Mutating an antibody against Vibrio CutA

The starting design was an antibody Fv that sat across the helices of CutA, a divalent-cation tolerance protein from Vibrio. Its heavy chain covered a helix near the target's N-terminus, while its light chain lay over a second helical stretch and reached toward the C-terminal tail. All structures and binding outcomes here were computed predictions, not measurements.

Target: MTETPFCMVLTTINSQEGCQAIVSRLLSAQLVACIQTLPINSHYRWEGEICTDQEILLLMKTQSRHYQAVELAIREVHSYEIPQIIQIPVMDGFQAYLHWIETVTLHPEERG

Starting design: VH: QVQLVQSGAEVKKPGESVKVSCKASGYNVTDYEMHWVRQAPGQGLEWMGWIDFKYGAKQYNEKFKGRVTITADKSTSTAYMELSSLRSEDTAVYYCARQNAAFDYWGQGTTVTVSS VL: DIQMTQSPSSLSASVGDRVTITCKASQNVLYLLAWYQQKPGKAPKLLISSADDLESGVPSRFSGSGSGTDFTLTISSLQPEDFATYFCQQTLLLPLTFGQGTKVEIK

Here is the predicted structure of the unmutated complex.
Amino acid sequence: MTETPFCMVLTTINSQEGCQAIVSRLLSAQLVACIQTLPINSHYRWEGEICTDQEILLLMKTQSRHYQAVELAIREVHSYEIPQIIQIPVMDGFQAYLHWIETVTLHPEERG
Amino acid sequence: QVQLVQSGAEVKKPGESVKVSCKASGYNVTDYEMHWVRQAPGQGLEWMGWIDFKYGAKQYNEKFKGRVTITADKSTSTAYMELSSLRSEDTAVYYCARQNAAFDYWGQGTTVTVSS
Amino acid sequence: DIQMTQSPSSLSASVGDRVTITCKASQNVLYLLAWYQQKPGKAPKLLISSADDLESGVPSRFSGSGSGTDFTLTISSLQPEDFATYFCQQTLLLPLTFGQGTKVEIK
């Protein structure tokens, strides 16, 4: 029930160029504190078929209040028609790390 | 101290190209996007595009229909904006600006005059 | 494209007056809204980011408020050096867009 103040955001993309655009836009806008990237193999249904692709998974850490802005910013630069963009609430963590997320993203204390 | 220094004023004829430089100092250029914004005389501000120095990622305002090219040279901490096929409507002051959430530092501006 | 509309286009006020400038976005820009001051012959200067975050070194008489589509810049007590044109800018969606500007004249 209690809204958690921190979250992870996940997205995937199939090119280094797309990954770099997402990383640049989000960090420059101070919408996320950290973006970790990981090469992955994806298996999914698309247009009646099971597709297999090599992709890059982006794991972003930020404040939950920035999720909507993060999602919109990703969509602006993402090449997919229907990209994976999902929020995972952070239930708890090392408090110094969570505080750091707050200090390096937009306006940590004043949201109206 | 953060400083963005742009190249000097230019006078051009319609159909020519102009390339404006923006040299950054006082910070690590790979940490921020560089944006280009222009302002026609007595008019508002119009965003042209952005580039980052780390990856070379970039996007342009579609209004310029492939006439704009933005580049960056990390070794000289200098960004460039080239506008081709100039028209009289392109007469404006051209600014570079650093993005740190918003545009916190701006170049002094480069006046480009397009006249026949 | 997100259109940013400022009101009024110009105003005249006396030193000490409270001045209010509004900015309306054509669609929701959340809190990603900046305000700039521009004096003649100079580049814009950032006053406020994230709708209400006052930039370091900017006098406290400047304040911002709003979210979504409706935003306000307030100068609580106008000073002679505040004669300028003020612009809002949305920083959420590309192309980034600015309001048409509000010219503040001091009598």

Residues are numbered sequentially along each chain, without an antibody numbering scheme. Each trial modified the best design so far, called the reference, and was compared with it.

The first trial was light-chain Leu92Gly, removing a side chain that rested against target Ala69 and Leu72. Compared with the reference, it produced equivalent predicted binding and was not kept. Glycine only grazed the target, but light-chain Leu32 and Leu93 picked up the two contacts, which may have covered the loss.

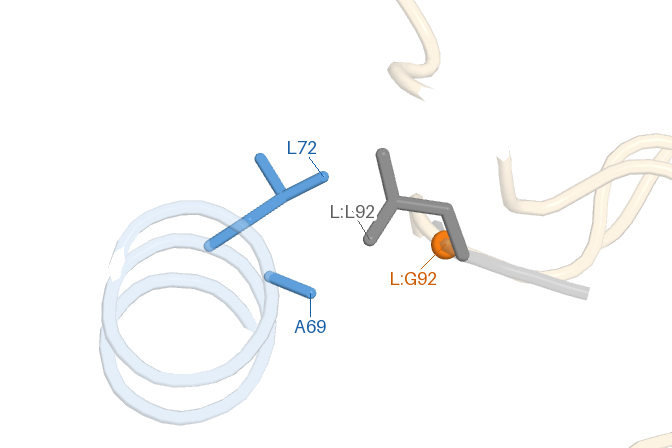
Light-chain Leu92Gly, with the old side chain in gray, the new residue in orange, and target Ala69 and Leu72 in blue. Throughout, dashed lines are the polar contacts of just the one model drawn; the discussion ignores those that don't recur across predictions.

Next door, light-chain Leu93Val shortened a residue lying against target Glu76. Predicted affinity was maintained, and the reference stood. Valine reached the same glutamate, suggesting that this contact did not need leucine's length.

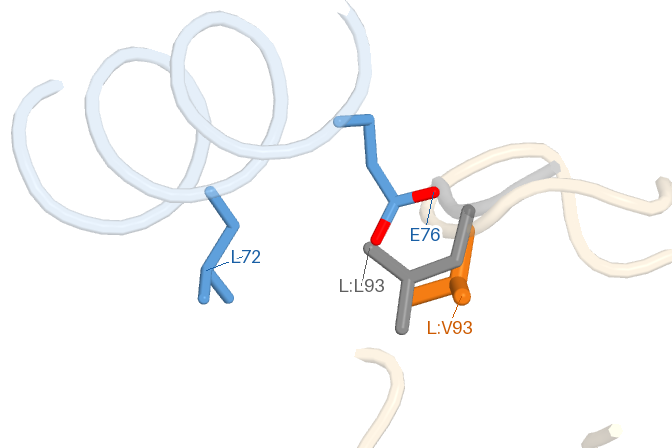
Light-chain Leu93Val with target Leu72 and Glu76.

Light-chain Asp52Asn took the charge off a residue that brushed target His107 and Arg111. The prediction indicated a probably neutral change, so aspartate stayed. Asparagine lay against target Glu109 and hydrogen-bonded to its backbone, with no evident benefit.

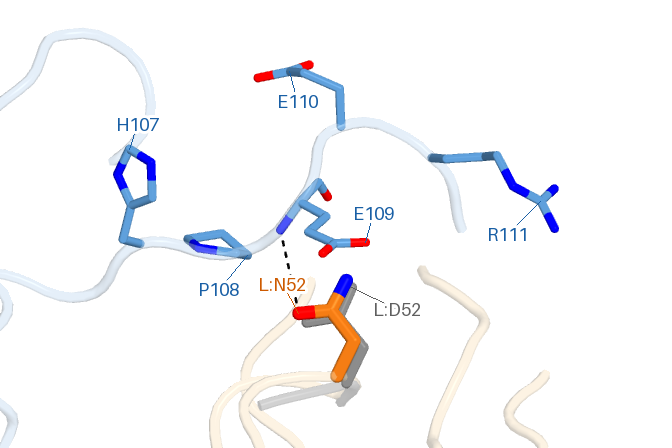
Light-chain Asp52Asn with target residues His107 through Arg111.

Light-chain Ser50Met put a long hydrophobic side chain where serine had made glancing contact with target Leu106, His107 and Arg111. It produced far looser predicted binding than the reference and was discarded. The complex could not be modelled with confidence, so no contacts explain the result. One possibility is that methionine needed more room than the target's tail allowed.

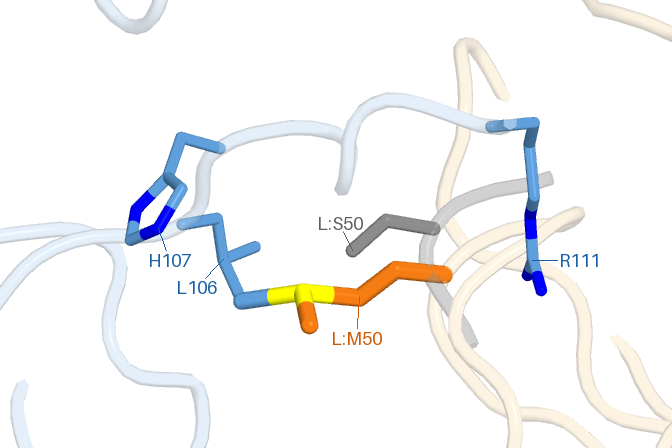
Light-chain Ser50Met with target Leu106, His107 and Arg111.

Light-chain Asp52Glu lengthened the acidic side chain that skimmed target His107 and Arg111. Computed affinity held steady, leaving the reference in place. Glutamate only brushed target Pro108 and Glu109, apparently trading one marginal contact for another.

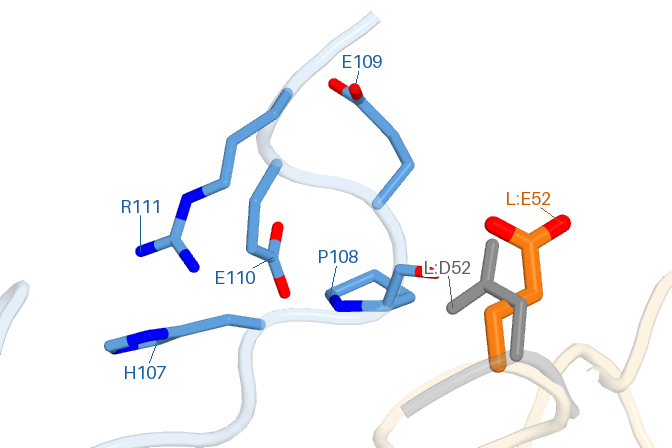
Light-chain Asp52Glu with target residues His107 through Arg111.

Heavy-chain Tyr55Trp enlarged an aromatic residue that leaned on target Gln20. By the prediction this was probably a better binder, and it became the reference. Tryptophan kept that contact and also reached target Val23, about one turn along the helix. Its broader ring likely helped by burying more nonpolar surface.

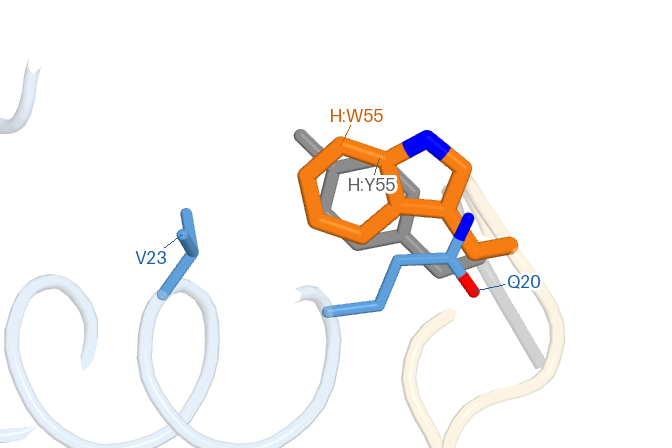
Heavy-chain Tyr55Trp with target Gln20 and Val23.

The next trial combined heavy-chain Ala57Val and Ala101Gly with light-chain Thr91Leu and Leu96Phe. Heavy-chain Ala57 had touched target Gln20, while Ala101 had touched target Gln30 and shared a backbone hydrogen bond with target Ser28. Both light-chain residues had grazed target Arg25. Together the mutations produced tighter predicted binding than the reference, and all four were carried forward.

Valine still met target Gln20, and glycine kept the backbone bond while giving up target Gln30. Leucine made no lasting target contact, and phenylalanine only skimmed target Arg25. Elsewhere, light-chain Ser50 settled against target Pro108 and the light-chain Gly64 backbone bonded to target Arg111, while heavy-chain Asp52 lost its hydrogen bond to target Ser24. The antibody may have reseated slightly, but no single mutation can take the credit.

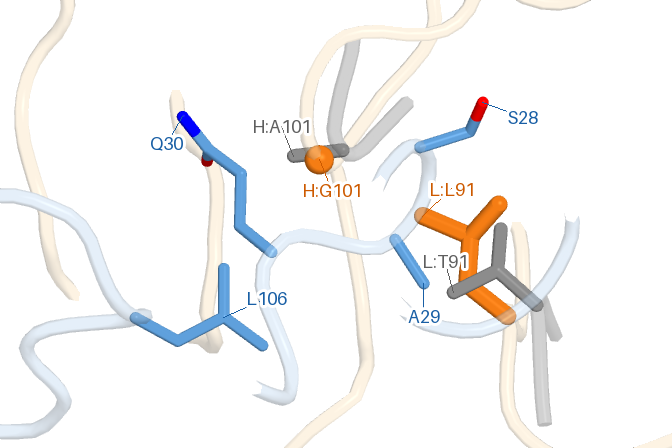
Heavy-chain Ala101Gly and light-chain Thr91Leu with target Ser28, Ala29, Gln30 and Leu106.

Another combination joined heavy-chain Val29Ile, Glu33Val and Trp55Phe with light-chain Leu30Phe. Heavy-chain Val29 had no stable target contact, Glu33 had a salt bridge to target Arg25 and hydrogen bonds to target Ser24, Arg25 and Ser28, and Trp55 covered target Gln20 and Val23. Light-chain Leu30 lay on target Gln68 and Ala69. Predicted affinity was maintained, and the set was not adopted.

On the heavy chain, Ile29 stayed out of the interface, Val33 touched only target Ser28, and Phe55 lost target Val23. Light-chain Phe30 added target Leu72. Gains and losses may have cancelled, though this trial alone could not separate them.

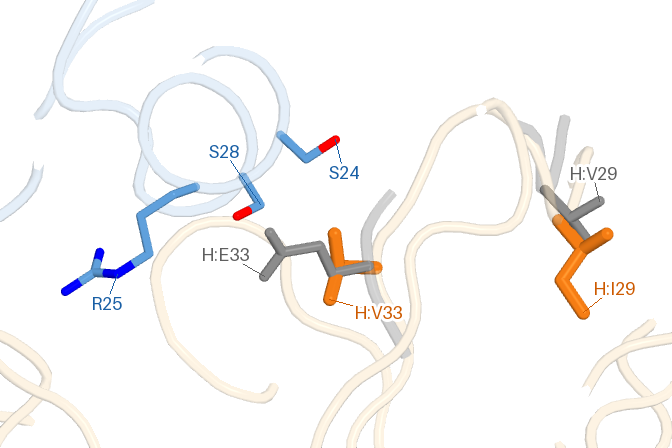
Heavy-chain Glu33Val and Val29Ile with target Ser24, Arg25 and Ser28.

Light-chain Leu54Ile reshaped a residue in faint contact with target Glu110 and Gly112. It was modelled as a probably neutral change and was left behind. Isoleucine had no consistent target contact, and the bond from light-chain Gly64 to target Arg111 disappeared, suggesting that neither that bond nor the leucine contributed much.

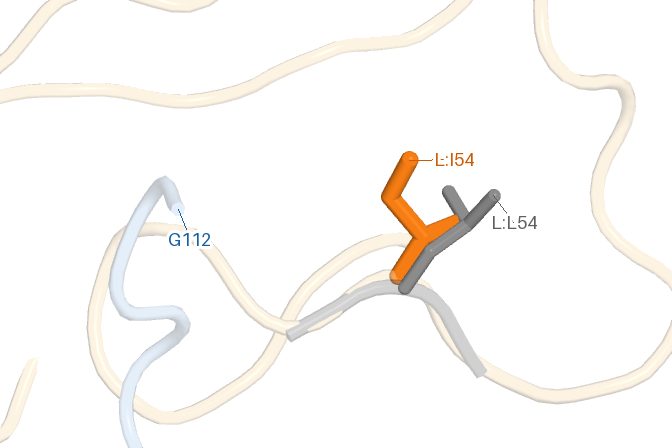
Light-chain Leu54Ile with target Gly112.

Light-chain Asp52Trp replaced an aspartate that by now rested on target Pro108 and Glu109 and hydrogen-bonded to the latter's backbone. It produced predicted binding equivalent to the reference, which stayed. Tryptophan spread across target Pro108, Glu109 and Glu110 and bonded to the proline's backbone. The tail may be too mobile to reward extra coverage.

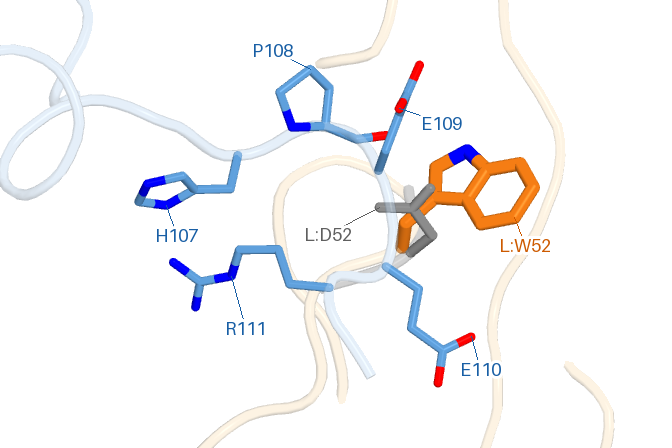
Light-chain Asp52Trp with target residues His107 through Arg111.

Heavy-chain Trp55Asn swapped the ring covering target Gln20 and Val23 for a small amide. Predicted affinity worsened, so tryptophan remained. Asparagine still touched the glutamine and even hydrogen-bonded to it, but no longer reached the valine. A polar bond competing with water was probably a poor substitute for broad nonpolar contact.

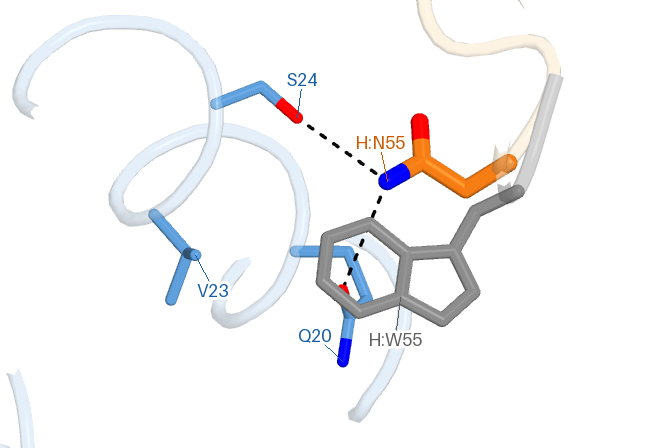
Heavy-chain Trp55Asn with target Gln20, Val23 and Ser24.

Light-chain Asp52Tyr put another aromatic in place of the aspartate against target Pro108 and Glu109. The prediction pointed to a neutral change, and it was not retained. Tyrosine extended the contact to target Glu110 but lacked the hydrogen bond to the backbone, again suggesting a tolerant position.

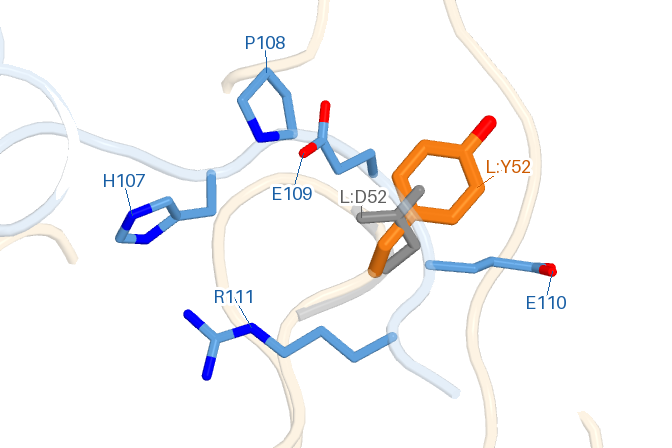
Light-chain Asp52Tyr with target residues His107 through Arg111.

Light-chain Leu93Arg placed a positive charge where leucine touched target Glu76. Compared with the reference, it gave equivalent modelled binding, and leucine stayed. Arginine kept the contact and added a salt bridge, whose attraction may have been offset by the cost of stripping water from both charges.

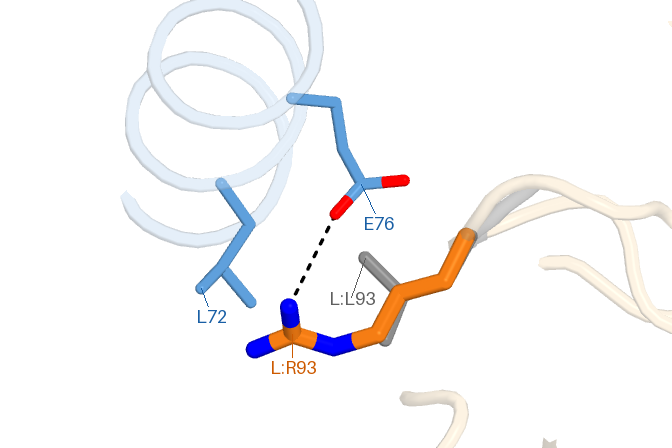
Light-chain Leu93Arg with target Leu72 and Glu76.

Light-chain Ser50Lys replaced the serine nestled against target Pro108 with a long, charged side chain. Computed affinity fell, and the mutation was dropped. Lysine only grazed target Ala29, Gln30, Thr105 and Leu106. Light-chain Tyr31 lost its contact with target Pro108 and its bond to the target Arg65 backbone, and light-chain Asp52 lost its bond to target Glu109. Since uncharged methionine had also fared badly here, size was a likelier cause than charge.

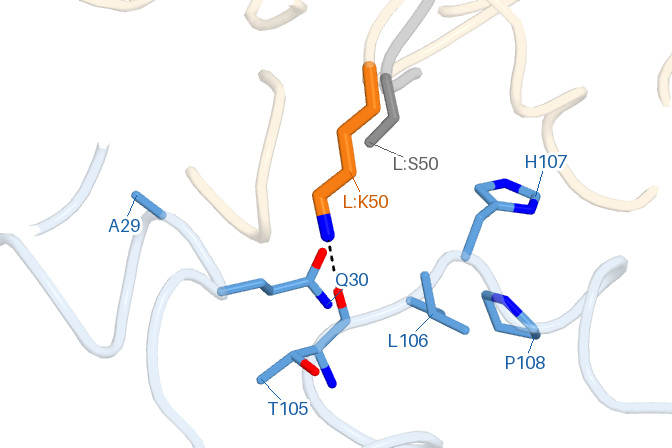
Light-chain Ser50Lys with target Ala29, Gln30 and Thr105 through Pro108.

Heavy-chain Glu33Val, tried alone, removed the glutamate that formed a salt bridge with target Arg25 and hydrogen bonds with target Ser24, Arg25 and Ser28. The prediction marked it as probably a better binder, and it became the reference. Valine touched only target Ser28, but its neighbours rearranged. Heavy-chain Asp52 regained its bond to target Ser24, and heavy-chain Gln99 switched its bond from target Arg25 to Ser28. The arginine also left heavy-chain Trp50 and bonded to the light-chain Leu92 backbone.

Glutamate may have been costly to bury when other groups could satisfy its partners. The result also suggested that the other three mutations in the earlier combination had collectively offset this gain.

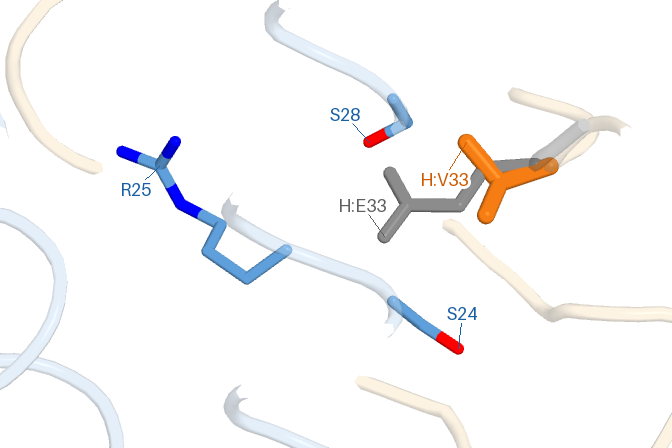
Heavy-chain Glu33Val with target Ser24, Arg25 and Ser28.

That design was the best overall, with a confidently modelled interface and far better predicted binding than the start. It carried heavy-chain Glu33Val, Tyr55Trp, Ala57Val and Ala101Gly, plus light-chain Thr91Leu and Leu96Phe.

Final design: VH: QVQLVQSGAEVKKPGESVKVSCKASGYNVTDYVMHWVRQAPGQGLEWMGWIDFKWGVKQYNEKFKGRVTITADKSTSTAYMELSSLRSEDTAVYYCARQNGAFDYWGQGTTVTVSS VL: DIQMTQSPSSLSASVGDRVTITCKASQNVLYLLAWYQQKPGKAPKLLISSADDLESGVPSRFSGSGSGTDFTLTISSLQPEDFATYFCQQLLLLPFTFGQGTKVEIK

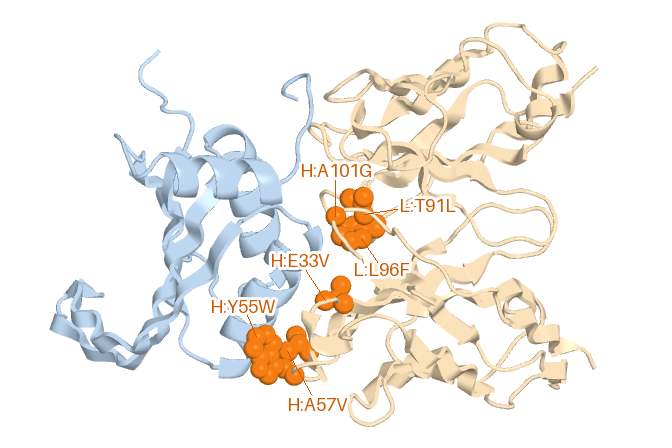
The final complex, with the target in pale blue, the binder in pale orange and side chains that differ from the start as orange spheres.

On the heavy chain, the predictions favored tryptophan at position 55, broad enough to span target Gln20 and Val23, and valine over glutamate at 33. Around them, heavy-chain Asp52, Gln99, Asn100 and the Gly101 backbone supplied hydrogen bonds to target Ser24, Ser28 and Gln30. Heavy-chain Val57 and Gly101 and light-chain Leu91 and Phe96 were supported only as a group.

On the light chain, the favored design kept a small serine at 50 against target Pro108, Tyr31 between target His66 and the tail, and leucines at 30 and 92 to 94 along the helix from target Gln68 to Glu76. The predictions argued against long side chains at light-chain 50 and a small polar one at heavy-chain 55, and gave no reward for more tail contact from light-chain 52 or a salt bridge from light-chain 93.